# Nanobody mutations against a replication protein A C-terminal domain-containing protein

A glutamate at the end of a helix, just where the chain passed into a loop, marked the site on this target, a replication protein A C-terminal domain-containing protein. Other acidic residues and several leucines lay around it. All structures and changes in binding described here were computed, and none was measured.

Target sequence, possibly a single domain of the protein: MEQGVKAMHRCTMKTKKELVMGLLKENTDGLTIIEMAKELKISRNTVPVILAELKGEGVIRIRPVGKAKLHYWRGKQ

Starting nanobody (VHH): QVQLVESGGGLVQAGGSLRLSCAASGFTSSLSSMAWFRRAPGKEREFVAYINGYIGSTEYTDSVKGRFTISRDHAKNTVSLQMNSLRPEDTAVYYCAKRGSVRRPGSYYWGQGTRVTVSA

A model of the two together, with the target as the first chain:
């Protein structure tokens, strides 16, 4: 019975940080700042701030590709 | 193993309504963007409606605007298509689709489809 009501999925009232986390978890091939900003309709100036926080928490990995950086969800290690 | 199962298709007279549903399973997150496509006999599959699972924005092909409404129930992890004012030209197999990757546009997981027939 522990699976009665499935885990609730919130799509409204999510913070911008939660949206970025969700998008990274679903897109395992990595994402650029521009791709995240466009998909979530979040400012290009705001996404890097969120990513810096997530990097400081140790939950994302960053891989340079040319002039861009791909961001990946990794979870805590 | 993502799985999409459509339901709600059937035979309806022109001017009638149908509500299609799509149950999604096998996802680790229910924030994914979802779409409906359709394929009429002898034609290629065409876009119908899209909902961005992160921000809730929607898009529709012109021929269905004002008649069709896509919606998502995050608690049940389903997407629905309310089809009103149906016309014979809406006759098709309707497919639920989930976008696979933001970086690979047009990459979708597909359901098996549900047939909608609109008679004059």
């Amino acid at each position: 019975m522990e699976q009665g009501v499935k885990a609730m999925h919130r799509c409204t009232m999510k913070t911008k940080k939660e949206l970025v986390m969700g998008l990274l978890k679903e897109n395992t091939d990595g994402l650029t700042i521009i791709e995240m900003a466009k998909e979530l309709k979040i400012s290009r100036n705001t996404v890097p701030v969120i990513l810096a926080e997530l990097k400081g928490e140790g939950v994302i990995r960053i891989r340079p590709v040319g002039k861009a950086k791909l961001h990946y969800w990794r979870g805590k290690q | 193993q993502v799985q999409l199962v459509e339901s709600g298709g059937g035979l309806v007279q022109a001017g009638g309504s149908l509500r299609l549903s799509c149950a999604a399973s096998g996802f680790t997150s229910s924030l994914s963007s979802m779409a409906w496509f359709r394929r009429a006999p002898g034609k290629e599959r065409e876009f119908v409606a899209y909902i961005n699972g992160y921000i809730g924005s929607t898009e529709y092909t012109d021929s269905v605007k004002g008649r069709f409404t896509i919606s998502r129930d995050h608690a049940k992890n389903t997407v629905s298509l309310q089809m009103n004012s149906l016309r014979p030209e809406d006759t098709a197999v309707y497919y639920c689709a989930k976008r696979g990757s933001v970086r690979r546009p047009g990459s979708y997981y597909w359901g098996q489809g549900t047939r909608v027939t609109v008679s004059a």

That glutamate was target E26. Numbering ran sequentially along each chain and did not follow an antibody scheme. Each mutant was made from, and compared with, the parent sequence, meaning the best design up to that point.

## S33D

Binder S33, in CDR1, had no assignable contacts, because the starting design could not be placed reliably on the target. Predicted binding after S33D was reduced. The mutant could not be placed either, although an added negative charge may have been unwelcome near an acidic surface. Serine was kept.

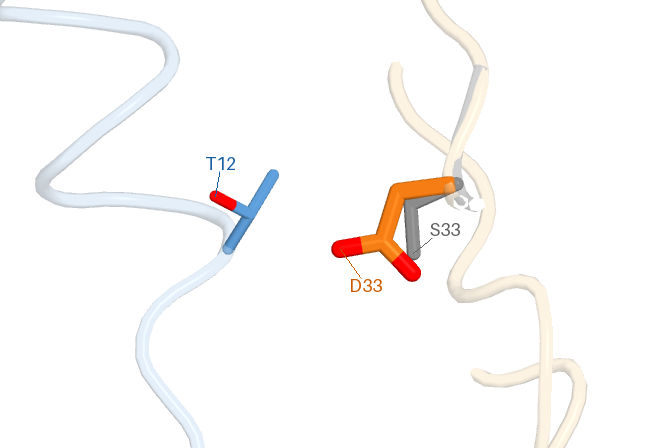
S33D is shown with target T12, the old binder laid onto the new pose, with the old side chain gray, the new one orange and the target residue blue. Dashes in these pictures mark polar contacts in a single prediction; the text goes by what most predictions agree on, which may be fewer bonds.

## S29F

S29F put a large aromatic ring in place of a CDR1 serine with no known partner. It left the nanobody about as good a binder in the prediction. The binding orientation remained uncertain, and the mutation was not adopted.

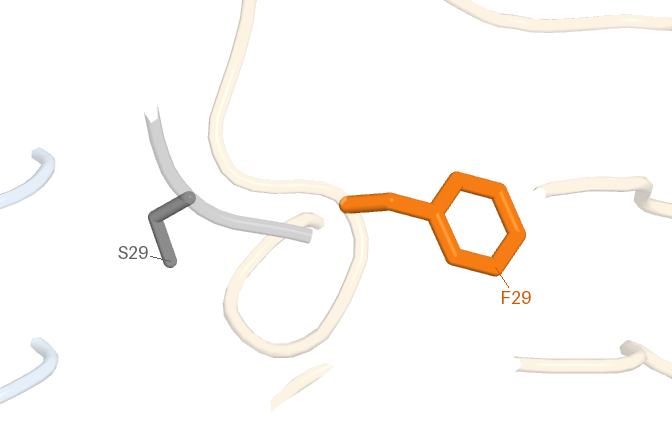
S29F is shown with the old binder laid onto the new pose and no target residue near enough to draw.

## Y54I

Y54I exchanged a CDR2 tyrosine, whose contacts were unresolved, for a smaller branched hydrophobe. It kept predicted affinity roughly unchanged. There was still no dependable complex to interpret, and tyrosine stayed.

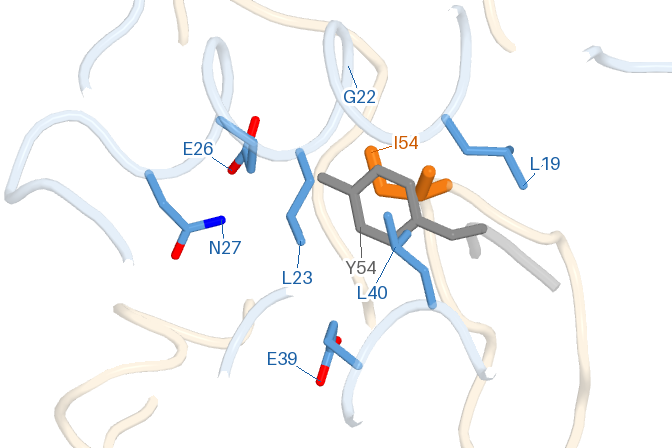
Y54I is shown with target L19, G22, L23, E26, N27, E39 and L40.

## R104Y

Binder R104, in CDR3, had no established contacts when it was changed to an uncharged aromatic residue. What R104Y produced was essentially unaltered predicted binding. No settled arrangement on the target emerged, and the parent sequence was retained.

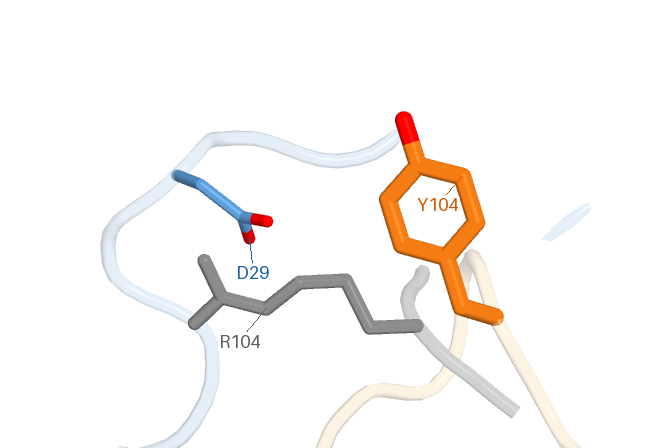
R104Y is shown with target D29.

## R103S

R103S shortened the neighbouring CDR3 arginine, also without defined partners, and removed its charge. Relative to the parent sequence, it was predicted to be detrimental to binding. Neither complex was reliable enough to show why, though a long, positive side chain plausibly suited the acidic site. Arginine was kept.

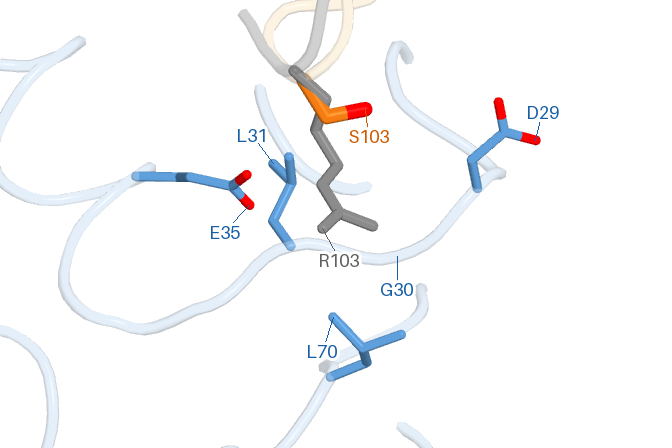
R103S is shown with target D29, G30, L31, E35 and L70.

## S30G

S30G removed the side chain of a CDR1 serine whose place against the target was undetermined. Computed binding after the mutation was about the same. Glycine generally allows a loop more freedom, but the orientation stayed unresolved and the change was dropped.

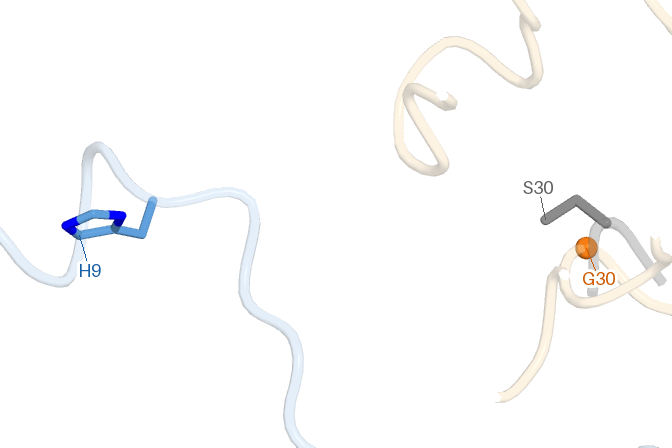
S30G is shown with target H9.

## G100V

G100V introduced a branched side chain at a CDR3 glycine that had no identifiable contacts. It left the nanobody a far stronger predicted binder.

The complex could now be modelled with some confidence, yet V100 itself made no consistent contact with the target. Valine permits far fewer backbone conformations than glycine, so it may have held CDR3 in a shape that let its neighbours engage. This mutant became the parent sequence.

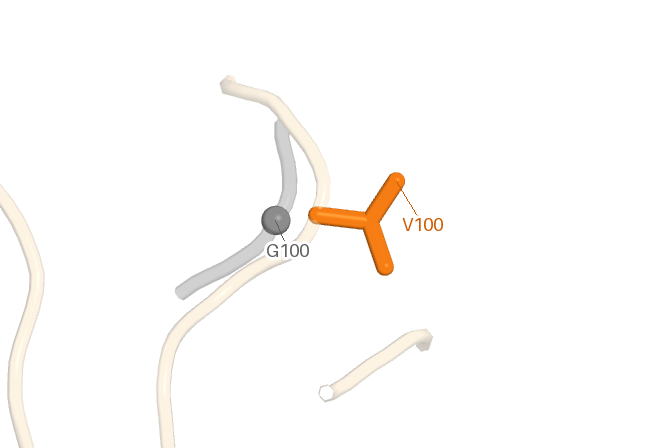
G100V is shown with no target residue near enough to draw.

## S33D on the V100 background

In the new parent sequence, binder S33 only grazed target E26 and E39. Replacing it with aspartate lowered predicted affinity sharply.

D33 placed its negative charge close to that of target E39. Binder Y54 also lost its packing against target L19 and its hydrogen bond to the backbone of target G22. Charge repulsion was the likely cause, consistent with the earlier result for this mutation. Serine was again kept.

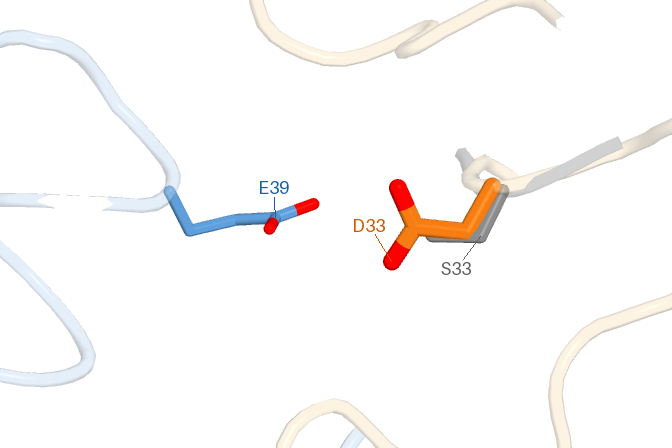
S33D is shown with target E39.

## Y54L

Binder Y54 lay against target L19, G22, L23, E26 and L40, and hydrogen-bonded to E26 and to the backbone of G22 and L23. What Y54L produced was nearly unaltered binding in the model.

Leucine still touched target G22, L23 and L40 but made none of the hydrogen bonds, while binder I55 picked up the contact with target L19. Together with Y54I, this suggested that hydrophobic bulk mattered more here than the tyrosine hydroxyl. The parent sequence kept Y54.

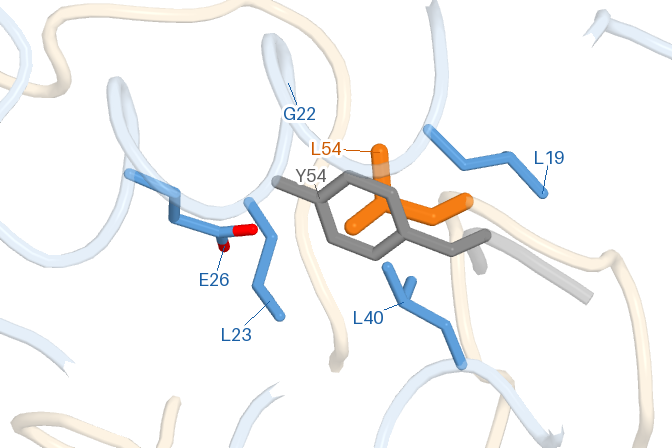
Y54L is shown with target L19, G22, L23, E26 and L40.

## R99H

Binder R99, in CDR3, formed a salt bridge with target E39. R99H was predicted to be strongly detrimental relative to the parent sequence.

The mutant no longer had a credible placement on the target. Histidine is shorter than arginine and mostly uncharged at neutral pH, so it probably could not sustain a charge pair that had helped anchor the loop. Arginine stayed.

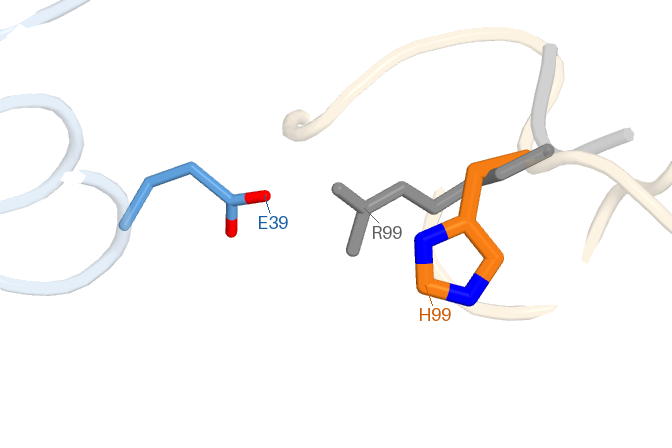
R99H is shown with target E39.

## S29F on the V100 background

Binder S29 made no persistent contact with the target. Predicted binding after S29F was improved.

F29 had no lasting contact either, but the loop around it engaged. Binder T28 gained backbone and side-chain hydrogen bonds to target E26, and binder L31 settled against target G22. In CDR2, N52 lost its hydrogen bond to the backbone of target E39, and Y54 lost its packing and hydrogen bond at target G22.

The ring may have reshaped CDR1, a benefit that apparently needed V100, since the same mutation had been neutral in the starting design. The mutant carrying both G100V and S29F became the parent sequence.

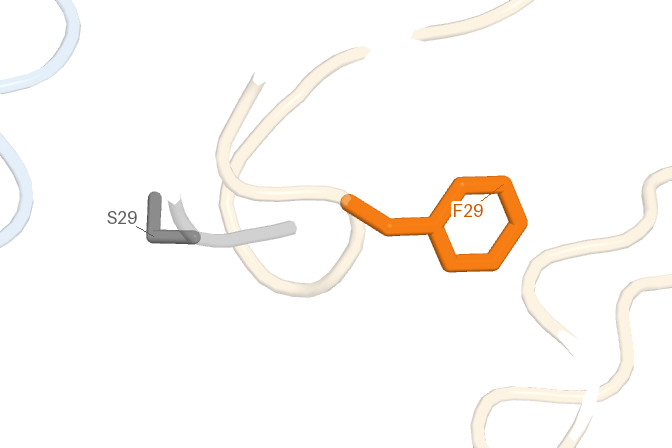
S29F is shown with the old binder superimposed on the new pose and no target residue within drawing distance.

## V102H

Binder V102, in CDR3, nestled among target N27, L31, E35 and E39, and its backbone hydrogen-bonded to N27. V102H left the nanobody a far weaker predicted binder.

The binding orientation became uncertain. A larger, polar ring probably did not fit the space that the compact valine had filled, so V102 was retained.

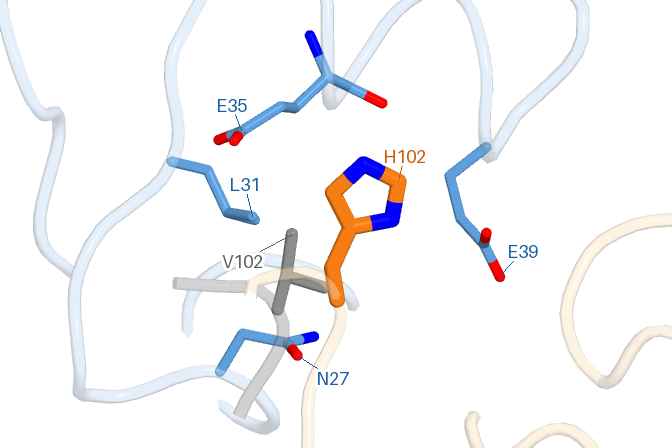
V102H is shown with target N27, L31, E35 and E39.

## S32K

Binder S32, in CDR1, hydrogen-bonded to target E26. Changing it to lysine lowered computed affinity greatly.

Despite its opposite charge, K32 merely brushed E26. Binder T28 lost its hydrogen bonds to that glutamate and binder L31 left target G22, while the CDR2 contacts given up with S29F returned. Lysine seemed too long for a spot suited to a short hydrogen bond donor, and it may have undone the CDR1 arrangement. The mutation was discarded.

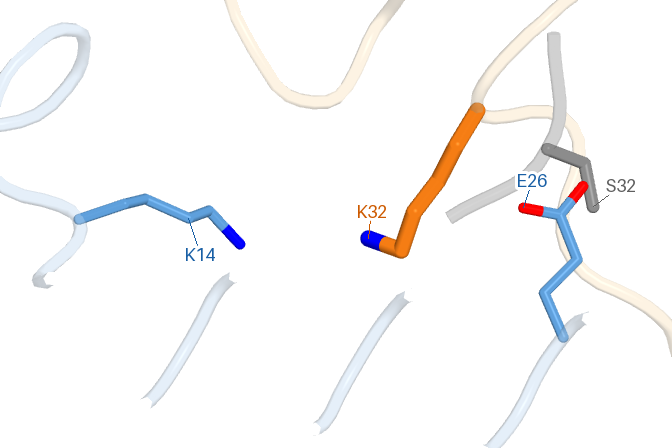
S32K is shown with target K14 and E26, the old binder laid onto the new pose.

## I55Y

Binder I55, in CDR2, rested against target E39 and K41. What I55Y produced was much weaker predicted binding.

Tyrosine kept only the K41 contact. Binder V102 also came away from target E35, although binder R103 gained packing against target D29. Isoleucine may have fitted the nonpolar stems of the charged side chains in a way that the longer, flat ring could not. It was kept.

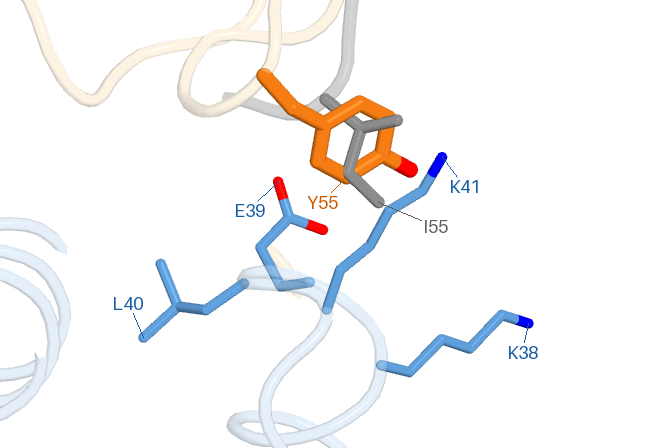
I55Y is shown with target K38, E39, L40 and K41.

## L31I

Binder L31, in CDR1, sat against target G22 and L23. L31I, which moved the side-chain branch nearer the backbone, was predicted to be detrimental to binding.

Isoleucine kept both contacts and added target E26. Binder T28 also gained packing against E26, as did binder R103 against target D29. These contacts did not explain the loss, though the altered branching may have strained the loop. Leucine stayed.

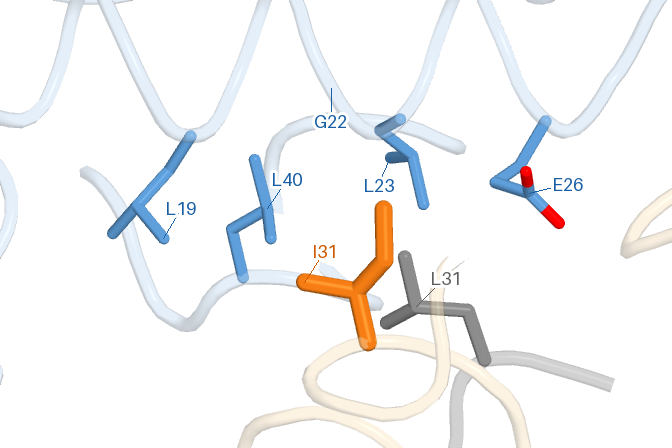
Binder L31I is shown with target L19, G22, L23, E26 and L40.

## T28S

Binder T28, in CDR1, held target E26 through backbone and side-chain hydrogen bonds. T28S removed a methyl group and kept the hydroxyl. Modelled binding after the mutation was greatly reduced.

Serine scarcely reached E26. Binder N52 gained hydrogen bonds to target E39, binder Y54 shifted from target L19 to L23, and binder I55 and V102 lost packing against target E39 and E35, respectively. The methyl group had probably helped orient the hydroxyl and backbone toward the glutamate. Threonine was retained.

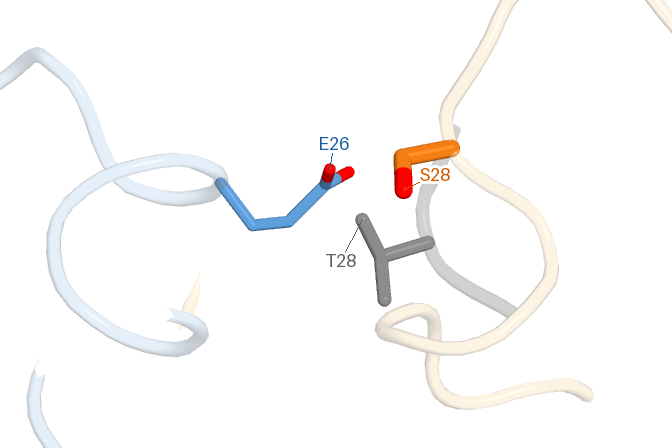
T28S is shown with target E26.

## F27K

Binder F27, in CDR1, made only glancing contact with target E26. F27K left the nanobody a far weaker binder in the prediction.

Lysine found no stable partner. The backbone hydrogen bond from binder T28 to target E26 disappeared, as did the packing of binder I55 on target E39 and binder V102 on target E35. New contacts from binder N52 and Y54 did not compensate. Phenylalanine here often packs into the nanobody's own fold, so the mutation may have removed a support for CDR1. F27 was kept.

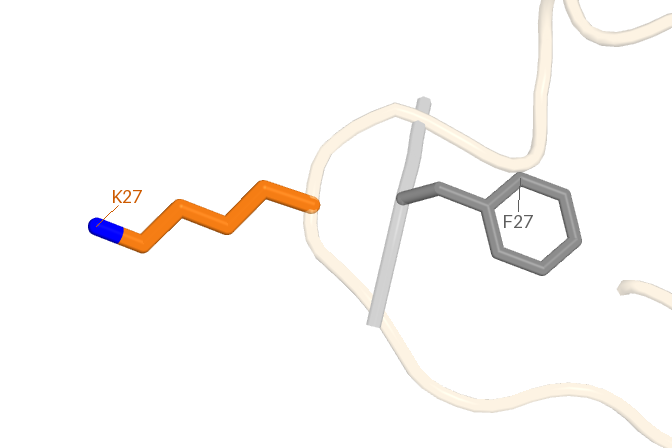
F27K is shown with the old binder laid onto the new pose and no target residue close enough to include.

## R104Q

Binder R104 lay at the margin of the interface, just touching target D29. Replacing it with neutral glutamine lowered predicted affinity steeply.

Q104 touched D29 just as lightly, so the local contacts offered little explanation. Farther away, binder T28 lost its hydrogen bonds to target E26, binder Y54 moved from target L19 to G22, and binder N52 bonded to target E39. Arginine may have contributed long-range attraction or supported the loop's shape. Any such role appeared to depend on the background or the replacement, because R104Y had been neutral in the starting design. Arginine stayed.

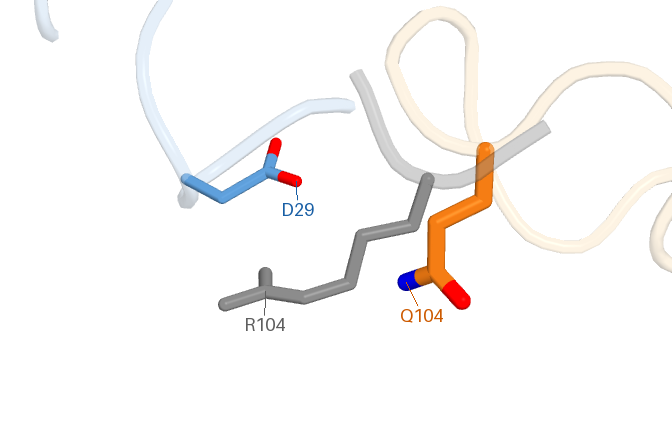
R104Q is shown with target D29.

## The resulting design

The best design carried G100V and S29F and was predicted to bind far better than the start. Its interface was modelled with moderate confidence.

Final sequence: QVQLVESGGGLVQAGGSLRLSCAASGFTFSLSSMAWFRRAPGKEREFVAYINGYIGSTEYTDSVKGRFTISRDHAKNTVSLQMNSLRPEDTAVYYCAKRVSVRRPGSYYWGQGTRVTVSA

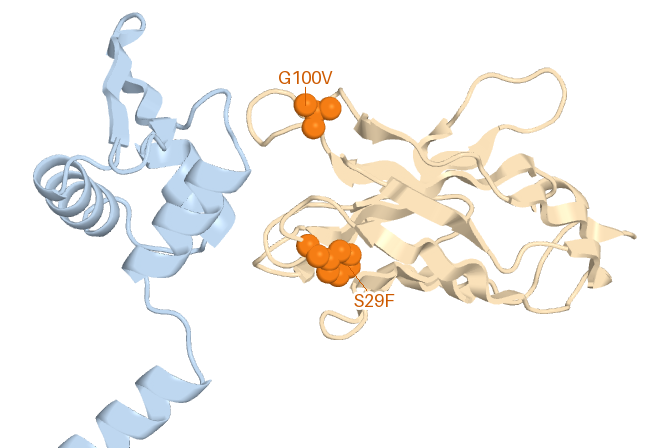
The whole final complex is shown with the target pale blue, the binder pale orange and the side chains that differ from the start as orange spheres.

## What the target favored

The predictions favored a binder that met the target's acidic residues with well-placed hydrogen bond donors and positive charges. Target E26 took hydrogen bonds from binder T28 and S32 and a salt bridge from binder K98. Binder R99 paired with target E39, binder R103 paired with target E35 while lying against target L31 and L70, and binder S101 hydrogen-bonded to target D29. K98 and S101 were never mutated, so their importance was untested.

Hydrophobic side chains completed the interface. Among the residues tried in the binder, the predictions preferred leucine at 31, isoleucine at 55 and a compact valine at 102, while position 54 accepted tyrosine or leucine. They also favored F27, F29, V100 and R104, which had little or no direct contact and may have acted through loop shape or, for R104, charge.

The changes to avoid, by these predictions, were an acid at binder position 33, larger rings at 55 or 102, serine in place of T28, and removal of the CDR3 arginines from the final design. Adding lysine at 27 or 32 was also disfavored: even on this acidic surface, positive charge appeared useful only where the side chain fitted and left the loops in position.